Tuning a minibinder against glycine cleavage system H protein

A lysine at the tip of a short loop is the landmark of this site on glycine cleavage system H protein from Desulfovibrio subterraneus. In H proteins, this lysine carries the lipoyl cofactor. The binder was a 63-residue miniprotein that faced the site with two helices. All structures and binding effects described here came from computation, and none was measured.

Target sequence: MSELTFPDDILYHPEHTWVRIADDNTAVVGITDFAQEQLGEVAFVDLPSAGAAFGAGDEFGTVESIKAVSSLHMPITGTVTEVNEALGSDPSHVNTSPYGEGWMLRISIAPDADRTQLLNGPAYAAQLK

Starting binder sequence: GNLSPAQEREVEAEAFRRRMTAFDRFKSQLGATSDRVERKRIKADHLREAEALIRQYHEDLAQ

Co-folded model of the target and the binder:
Amino acid sequence: MSELTFPDDILYHPEHTWVRIADDNTAVVGITDFAQEQLGEVAFVDLPSAGAAFGAGDEFGTVESIKAVSSLHMPITGTVTEVNEALGSDPSHVNTSPYGEGWMLRISIAPDADRTQLLNGPAYAAQLK
Amino acid sequence: GNLSPAQEREVEAEAFRRRMTAFDRFKSQLGATSDRVERKRIKADHLREAEALIRQYHEDLAQ
């Protein structure tokens, strides 16, 4: 599986996080297929507590592999409502299902949250070259 | 590099052993305490060690 995927139903931050925004102004956040491939096998994910608030671009946590540590950047301003506790026991979901079981945060966002930094799939893929 | 494929595999195997030893210690330390200040210190110490081990790994591959 060497080809990367970038689903059309989500938006992407240049720092390699994705966000899926629902009509009720809730959203789910994780890292892209590109980011998980660059890290290699993920061994640890440090996520904030529910209730924490972050602005777009703010660091919300870290992800570690055997060969690298990376900061996790919030793709859109929001408040954390839930974190994926399964990653505490099996962080490999980040590698095997970055857009599904590897999700990291559920957040609430304002209806008018600034989305100007976010890219669609083609635009995100183009920046990776 | 100057390393043979066998030498590169050995460098990678040693790096993984060191990181797995550190992760095992980290998980044990976190499991032994619920104190928020102590857990923050354990995480910071682990991250510092992780960065040093990753740096060593890259240095060893560049030899």
């Amino acid at each position: 599986m060497s080809e990367l995927t970038f689903p059309d139903d989500i938006l992407y931050h240049p720092e390699h996080t994705w966000v899926r925004i629902a009509d009720d102004n809730t959203a789910v956040v994780g890292i892209t297929d590109f980011a998980q491939e660059q890290l290699g096998e993920v061994a640890f994910v440090d996520l904030p507590s529910a209730g924490a608030a972050f602005g777009a671009g703010d660091e919300f946590g870290t992800v570690e592999s055997i060969k690298a540590v990376s900061s996790l950047h919030m793709p859109i301003t929001g408040t954390v409502t839930e974190v994926n506790e399964a990653l505490g026991s099996d962080p490999s979901h980040v590698n095997t299902s970055p857009y599904g079981e590897g999700w990291m945060l559920r957040i609430s966002i304002a209806p008018d949250a600034d989305r100007t930094q976010l890219l669609n799939g083609p635009a995100y893929a183009a920046q990776l070259k | 590099g100057n390393l043979s494929p066998a030498q590169e595999r050995e460098v990678e195997a040693e790096a993984f052993r060191r990181r797995m030893t550190a992760f095992d210690r980290f998980k044990s330390q976190l499991g032994a305490t619920s104190d928020r200040v102590e857990r923050k210190r354990i995480k910071a110490d682990h991250l510092r060690e992780a960065e040093a081990l990753i740096r060593q790994y890259h240095e060893d591959l560049a030899q």

The target's loop held I66 and the lysine, K67, flanked by strands bearing E64, S65, A68 and V69. A neighboring strand presented A43, F44, V45 and D46. On binder helix 1, F16, R19 and F23 gathered around target I66, and F26 lay against target F44. R19 also formed a salt bridge with target E64 and hydrogen bonds to the loop's backbone. On binder helix 2, K43 paired with target D46, H46 hydrogen-bonded to target E64, and L47, I54 and Y57 covered the target from K67 to V69. Each mutant was made from, and compared with, the running best, initially this design.

1. H58R left predicted affinity essentially unchanged. The histidine, late in helix 2, had only grazed target K67, whereas the longer arginine donated a hydrogen bond to that residue's backbone. A bond at the rim of an interface competes with water, which may explain why it added so little. The starting design was kept.

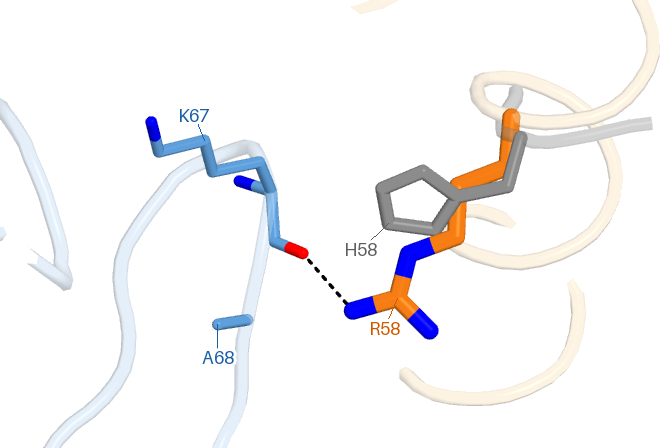
H58R near target K67 and A68, with the old side chain in gray, the new one in orange and target residues in blue. Here and below, any dashes link polar atoms that lie close in one sampled model; the text counts only contacts that most of the models share.

2. With A50V, predicted affinity fell. The alanine on helix 2 had been just within reach of target E64 and V69, and valine settled against V69. Such a nonpolar pairing would ordinarily seem helpful, so the contacts do not explain the decrease. The change was not retained.

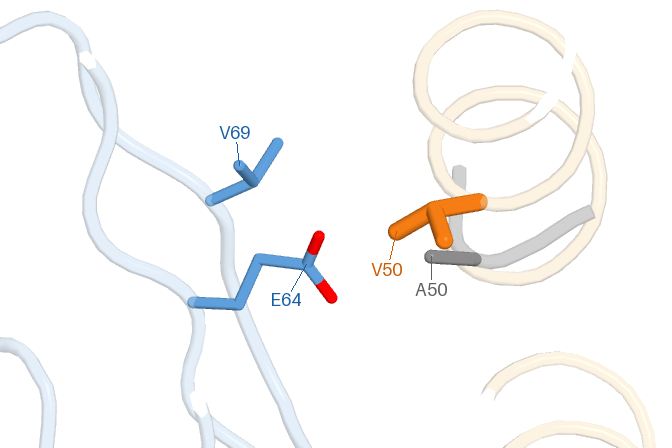
A50V beside target E64 and V69.

3. F23E+F26V+A50E was expected to be a much weaker binder, and it could not be placed reliably on the target. Binder F23 had rested against target A43, E64 and I66, and binder F26 against target F44. The mutant removed both rings and put two carboxylates at positions near the acidic target E64. Lost packing and charge repulsion are both plausible causes, but the three changes cannot be separated. All were discarded.

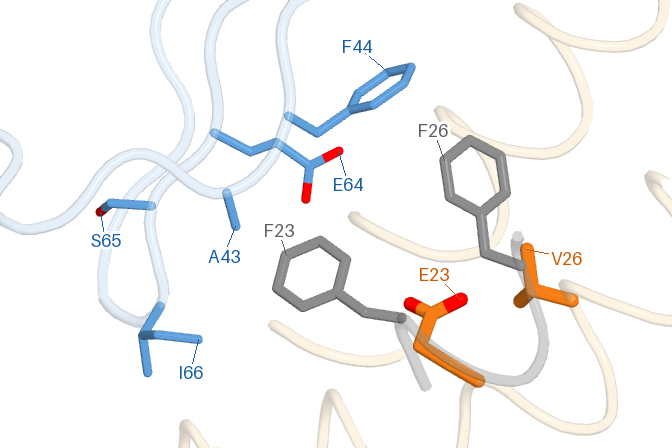
F23E and F26V laid onto the earlier design's pose, with target A43, F44, E64, S65 and I66.

4. I54Y caused a large decrease in predicted affinity. Isoleucine on helix 2 had fitted against target K67 and A68, but with tyrosine no dependable binding arrangement emerged. The helix probably lay too close to the target here to accommodate a long, rigid ring. Isoleucine stayed.

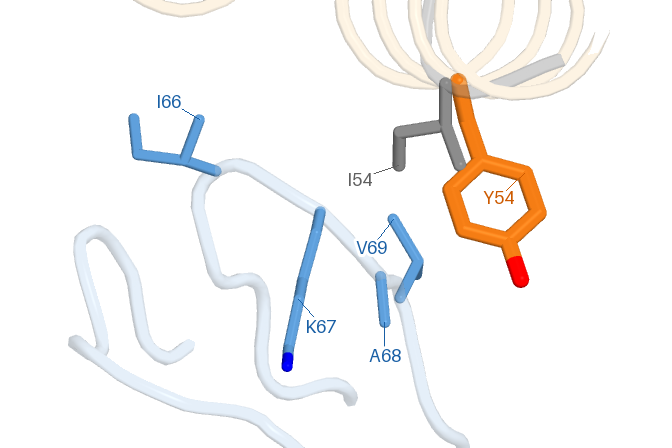
I54Y laid onto the earlier design's pose, with target I66, K67, A68 and V69.

5. F23V raised predicted affinity sharply. In place of the ring's contacts with target A43, E64 and I66, valine made contact with target F44. Elsewhere on helix 1, E12 and A15 now met target I66 and F16 reached target E41, although R19 lost its hydrogen bond to the I66 backbone. This pattern suggests that, among these neighbors, the smaller side chain let the helix seat itself differently. The mutant became the running best.

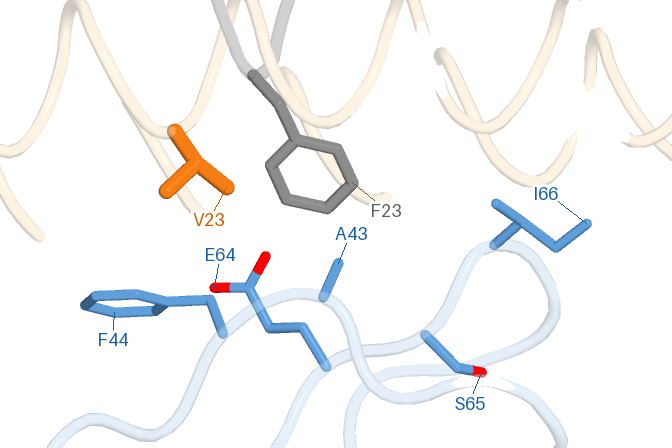
F23V among target A43, F44, E64, S65 and I66.

6. The predicted effect of F26E+H46R was negative. Glutamate at position 26 kept only a marginal contact with target F44, which the phenylalanine had lain against. On helix 2, arginine exchanged the histidine's hydrogen bond to target E64 for a salt bridge and also reached target F44. Meanwhile, binder R19 stopped packing against target I66, binder K27 left target F44, and binder K43 lost its salt bridge to target D46. The new ion pair apparently did not make up for these losses, though neither change can be blamed alone. Both were dropped.

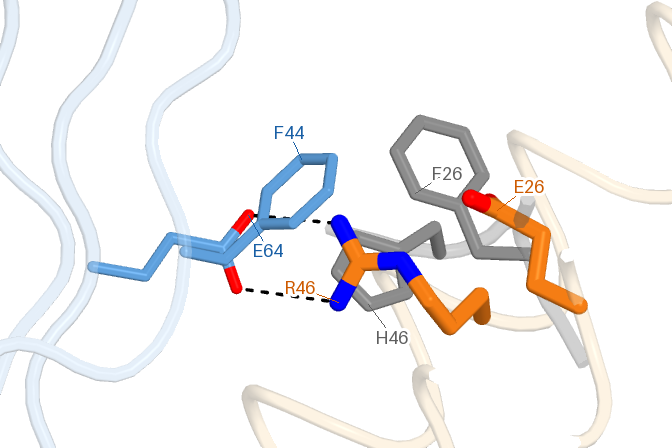
H46R and F26E near target F44 and E64.

7. E12N+V23L was computed to be about neutral. Asparagine touched target I66 as glutamate had, and leucine kept the contact with target F44 while extending to A43. Binder H58 moved against target K67, and binder K27 lost a hydrogen bond to the backbone of target G88. Position 23 thus seemed to tolerate a somewhat larger aliphatic group, unless the two changes offset each other. The running best was unchanged.

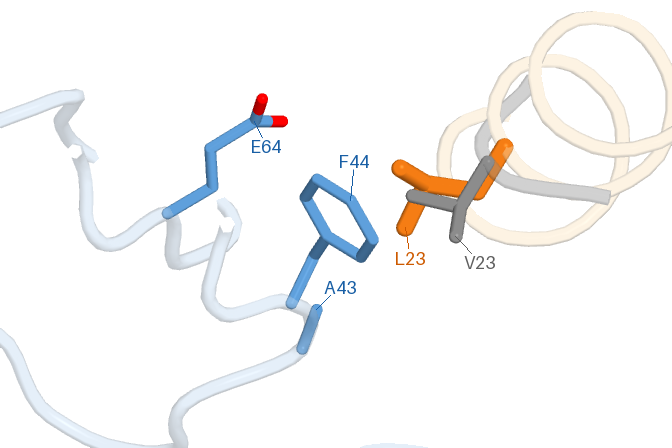
V23L beside target A43, F44 and E64.

8. With A50V+H58R, predicted affinity increased. Valine rested on both target E64 and V69, where alanine had hardly reached, while arginine, like histidine before it, only brushed target K67. Binder R19 regained its hydrogen bond to the target I66 backbone and binder F26 met target D46, though binder H46 no longer packed against target E64. Neither change had helped the starting design singly, so the gain may reflect their combination or the seating that followed F23V. Both were carried forward.

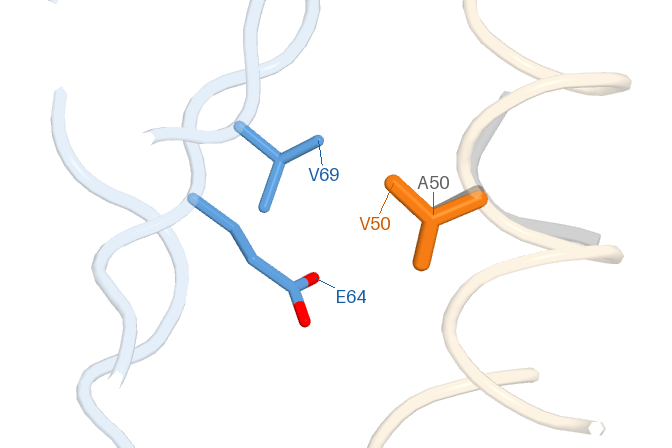
A50V with target E64 and V69.

9. R19M+V23F+R58H was computed to be strongly unfavorable. Methionine lay against target I66 but could not reproduce the arginine's salt bridge to target E64 or its hydrogen bonds to the backbone of target S65 and I66. Phenylalanine contacted target A43 and F44, and position 58 stayed peripheral. Binder F26, K27 and V50 lost their contacts with target D46, F44 and V69, respectively. Losing the arginine's polar network could well have been costly, but this mutant did not isolate it. The running best stood.

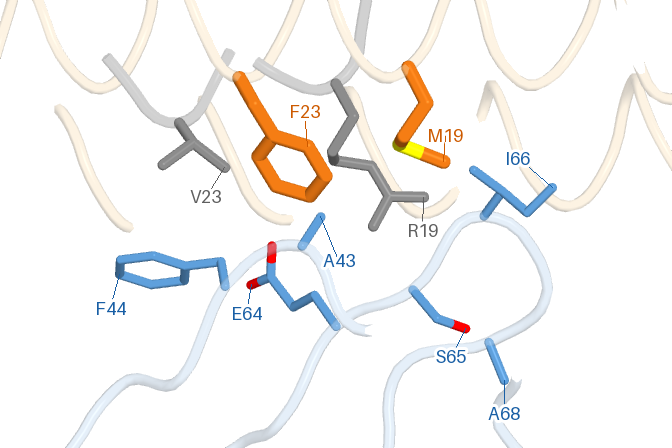
R19M and V23F with target A43, F44, E64, S65, I66 and A68.

10. K27Q made no appreciable difference to predicted affinity. Glutamine on helix 1 preserved the lysine's contact with target F44 but not its hydrogen bond to the backbone of target G88. Neither that bond nor the positive charge appeared essential. Lysine remained in the running best.

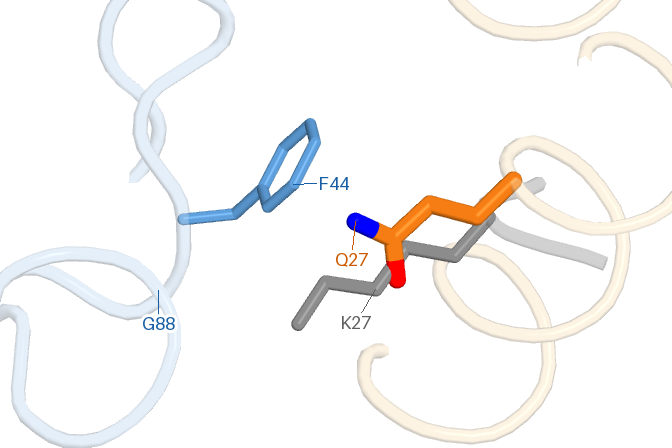
K27Q near target F44 and G88.

11. For V23F alone, predicted affinity fell steeply. The ring contacted target F44, as valine had, but binder K27 lost its own contact with that residue. With binder M20 and K27 about one helical turn to either side, phenylalanine may have crowded this face of the helix. The result also showed that V23F could have been enough to account for the decrease in mutant 9. Valine was kept.

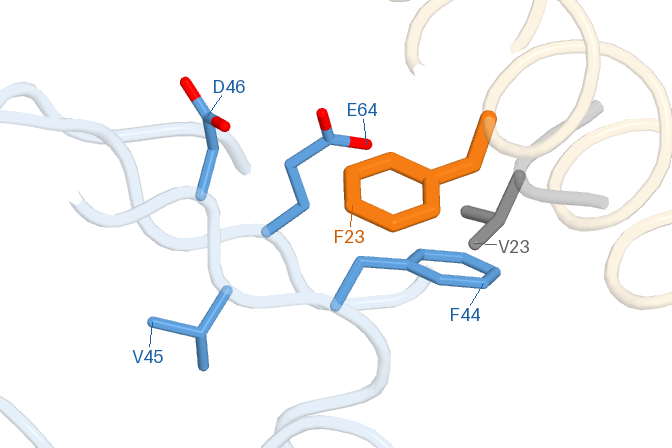
V23F with target F44, V45, D46 and E64.

12. M20S was expected to be a weaker binder. Methionine on helix 1 had reached target A43, whereas the short, polar serine found no lasting partner. The change presumably removed nonpolar contact that nothing nearby replaced, and it was not adopted.

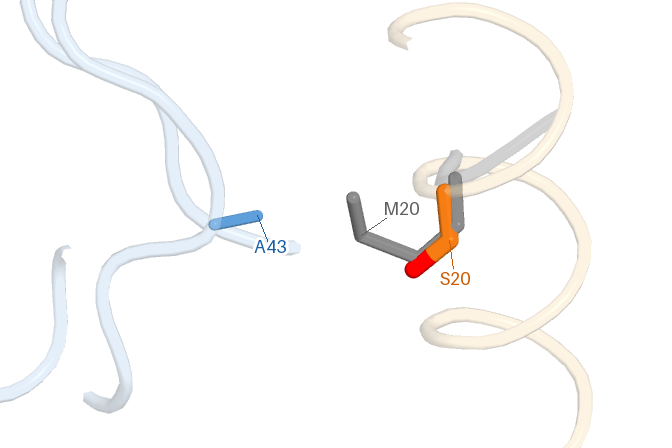
M20S opposite target A43.

13. The predicted effect of M20S+V23F+K27Q was positive. Serine now sat against target F44, phenylalanine stretched along target F44, V45 and D46, and glutamine traded the lysine's contacts with target F44 and G88 for a hydrogen bond to D46. Binder F16 and R19 also closed on target F44, while binder F26 left it and binder K43 lost its salt bridge to target D46. Made singly in the same background, these changes had been unfavorable, strongly unfavorable and neutral, respectively, so the gain depended on combining them. A reasonable inference is that smaller neighbors gave the ring room to lie along the strand, and that the ring in turn made up for the missing methionine. This mutant became the running best.

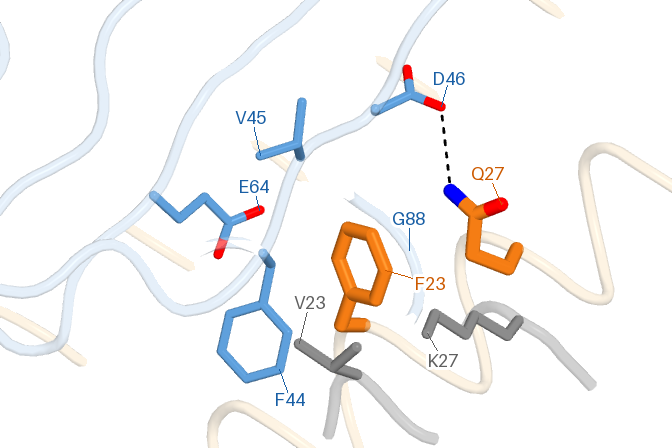
V23F and K27Q with target F44, V45, D46, E64 and G88.

14. With R19W+I54Y+R58Y, predicted affinity decreased greatly, and the placement of the binder became uncertain. R19 had linked target F44, E64, S65 and I66, I54 had covered target K67, A68 and V69, and R58 had by now formed a hydrogen bond to the target K67 backbone. Three bulky aromatics were probably ill suited to these roles. I54Y alone had been very damaging in mutant 4, so the cost of the other two changes is unknown. None was kept.

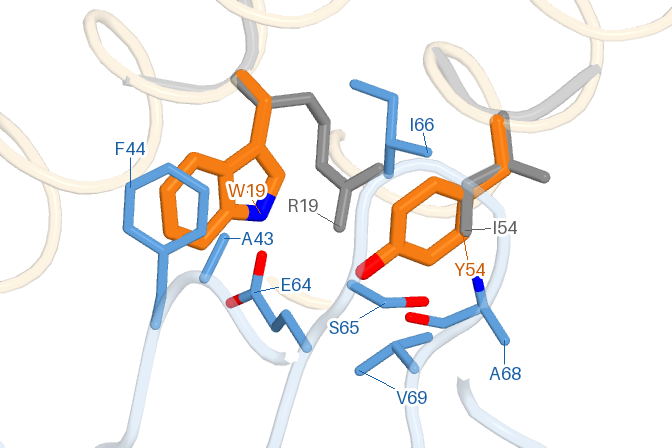
R19W and I54Y laid onto the earlier design's pose, with target A43, F44, E64, S65, I66, A68 and V69.

15. E12L was computed to be unfavorable. Glutamate on helix 1 had only skimmed target I66, and leucine made fuller contact with it. The contacts offer no explanation for the decrease, and they show that added nonpolar packing need not improve a prediction. Glutamate was retained.

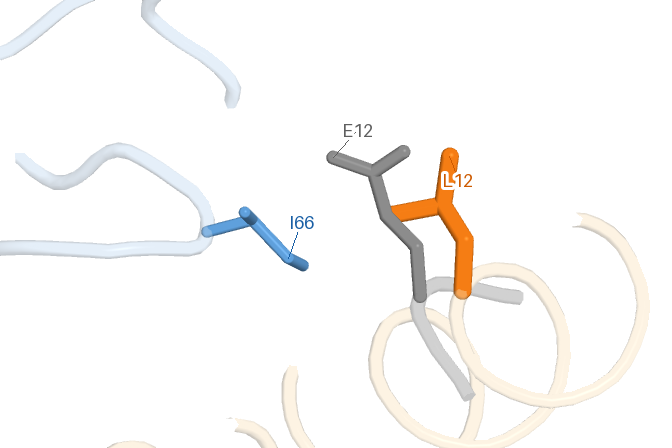
E12L beside target I66.

16. S20L+F23L+F26N was expected to be a far weaker binder. Leucine at position 20 failed to keep the serine's contact with target F44, and asparagine at 26 gave up target D46. Leucine at 23 touched target A43 and F44 but no longer extended to V45 and D46. Binder F16 and R19 also lost target F44, and binder Q27 lost its hydrogen bond to target D46. The changes together seem to have undone the arrangement reached in mutant 13, and they were rejected.

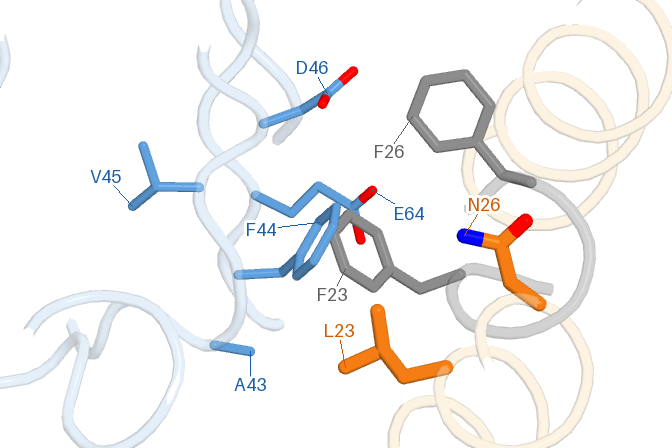
F23L and F26N with target A43, F44, V45, D46 and E64.

The best design overall was mutant 13, which differed from the start by M20S+K27Q+A50V+H58R, position 23 having returned to phenylalanine. Its interface was modelled with confidence, and its predicted affinity was far higher than that of the starting design.

Final binder sequence: GNLSPAQEREVEAEAFRRRSTAFDRFQSQLGATSDRVERKRIKADHLREVEALIRQYREDLAQ

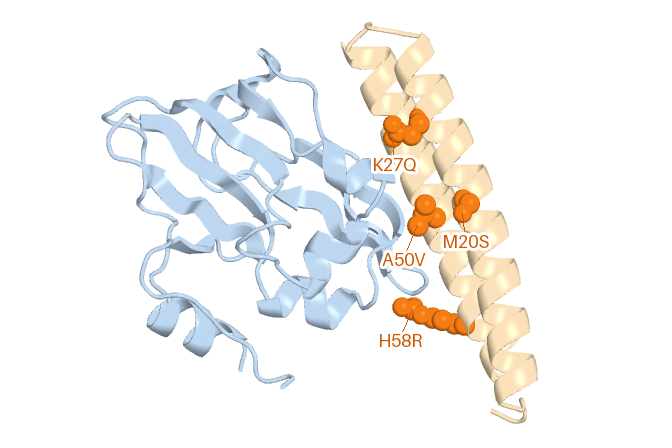
The final complex, with the target in pale blue, the binder in pale orange and side chains that differ from the start as orange spheres.

For this target, the predictions favor a binder that covers the strand from F44 to D46 while clasping the loop around I66 and K67. On helix 1, binder F16, R19, S20 and F23 surround target F44, and F26 and Q27 meet target D46. Positions 20, 23 and 27 are best chosen together: an aliphatic residue at 23 suits methionine and lysine neighbors, whereas phenylalanine is favored with serine and glutamine. Arginine at 19 and histidine at 46 supply polar partners for target E64, and the arginine also bonds to the loop's backbone, although neither was tested alone.

On helix 2, the predictions favor aliphatic side chains, L47, V50 and I54, over the target surface around V69, with valine at 50 helping only alongside arginine at 58 in the improved background. They argue against tyrosine at 54, leucine at 12, and either phenylalanine at 23 or serine at 20 without its partners. More tentatively, since these changes came in groups, they disfavor replacing R19 or F26 and placing acidic side chains near target E64.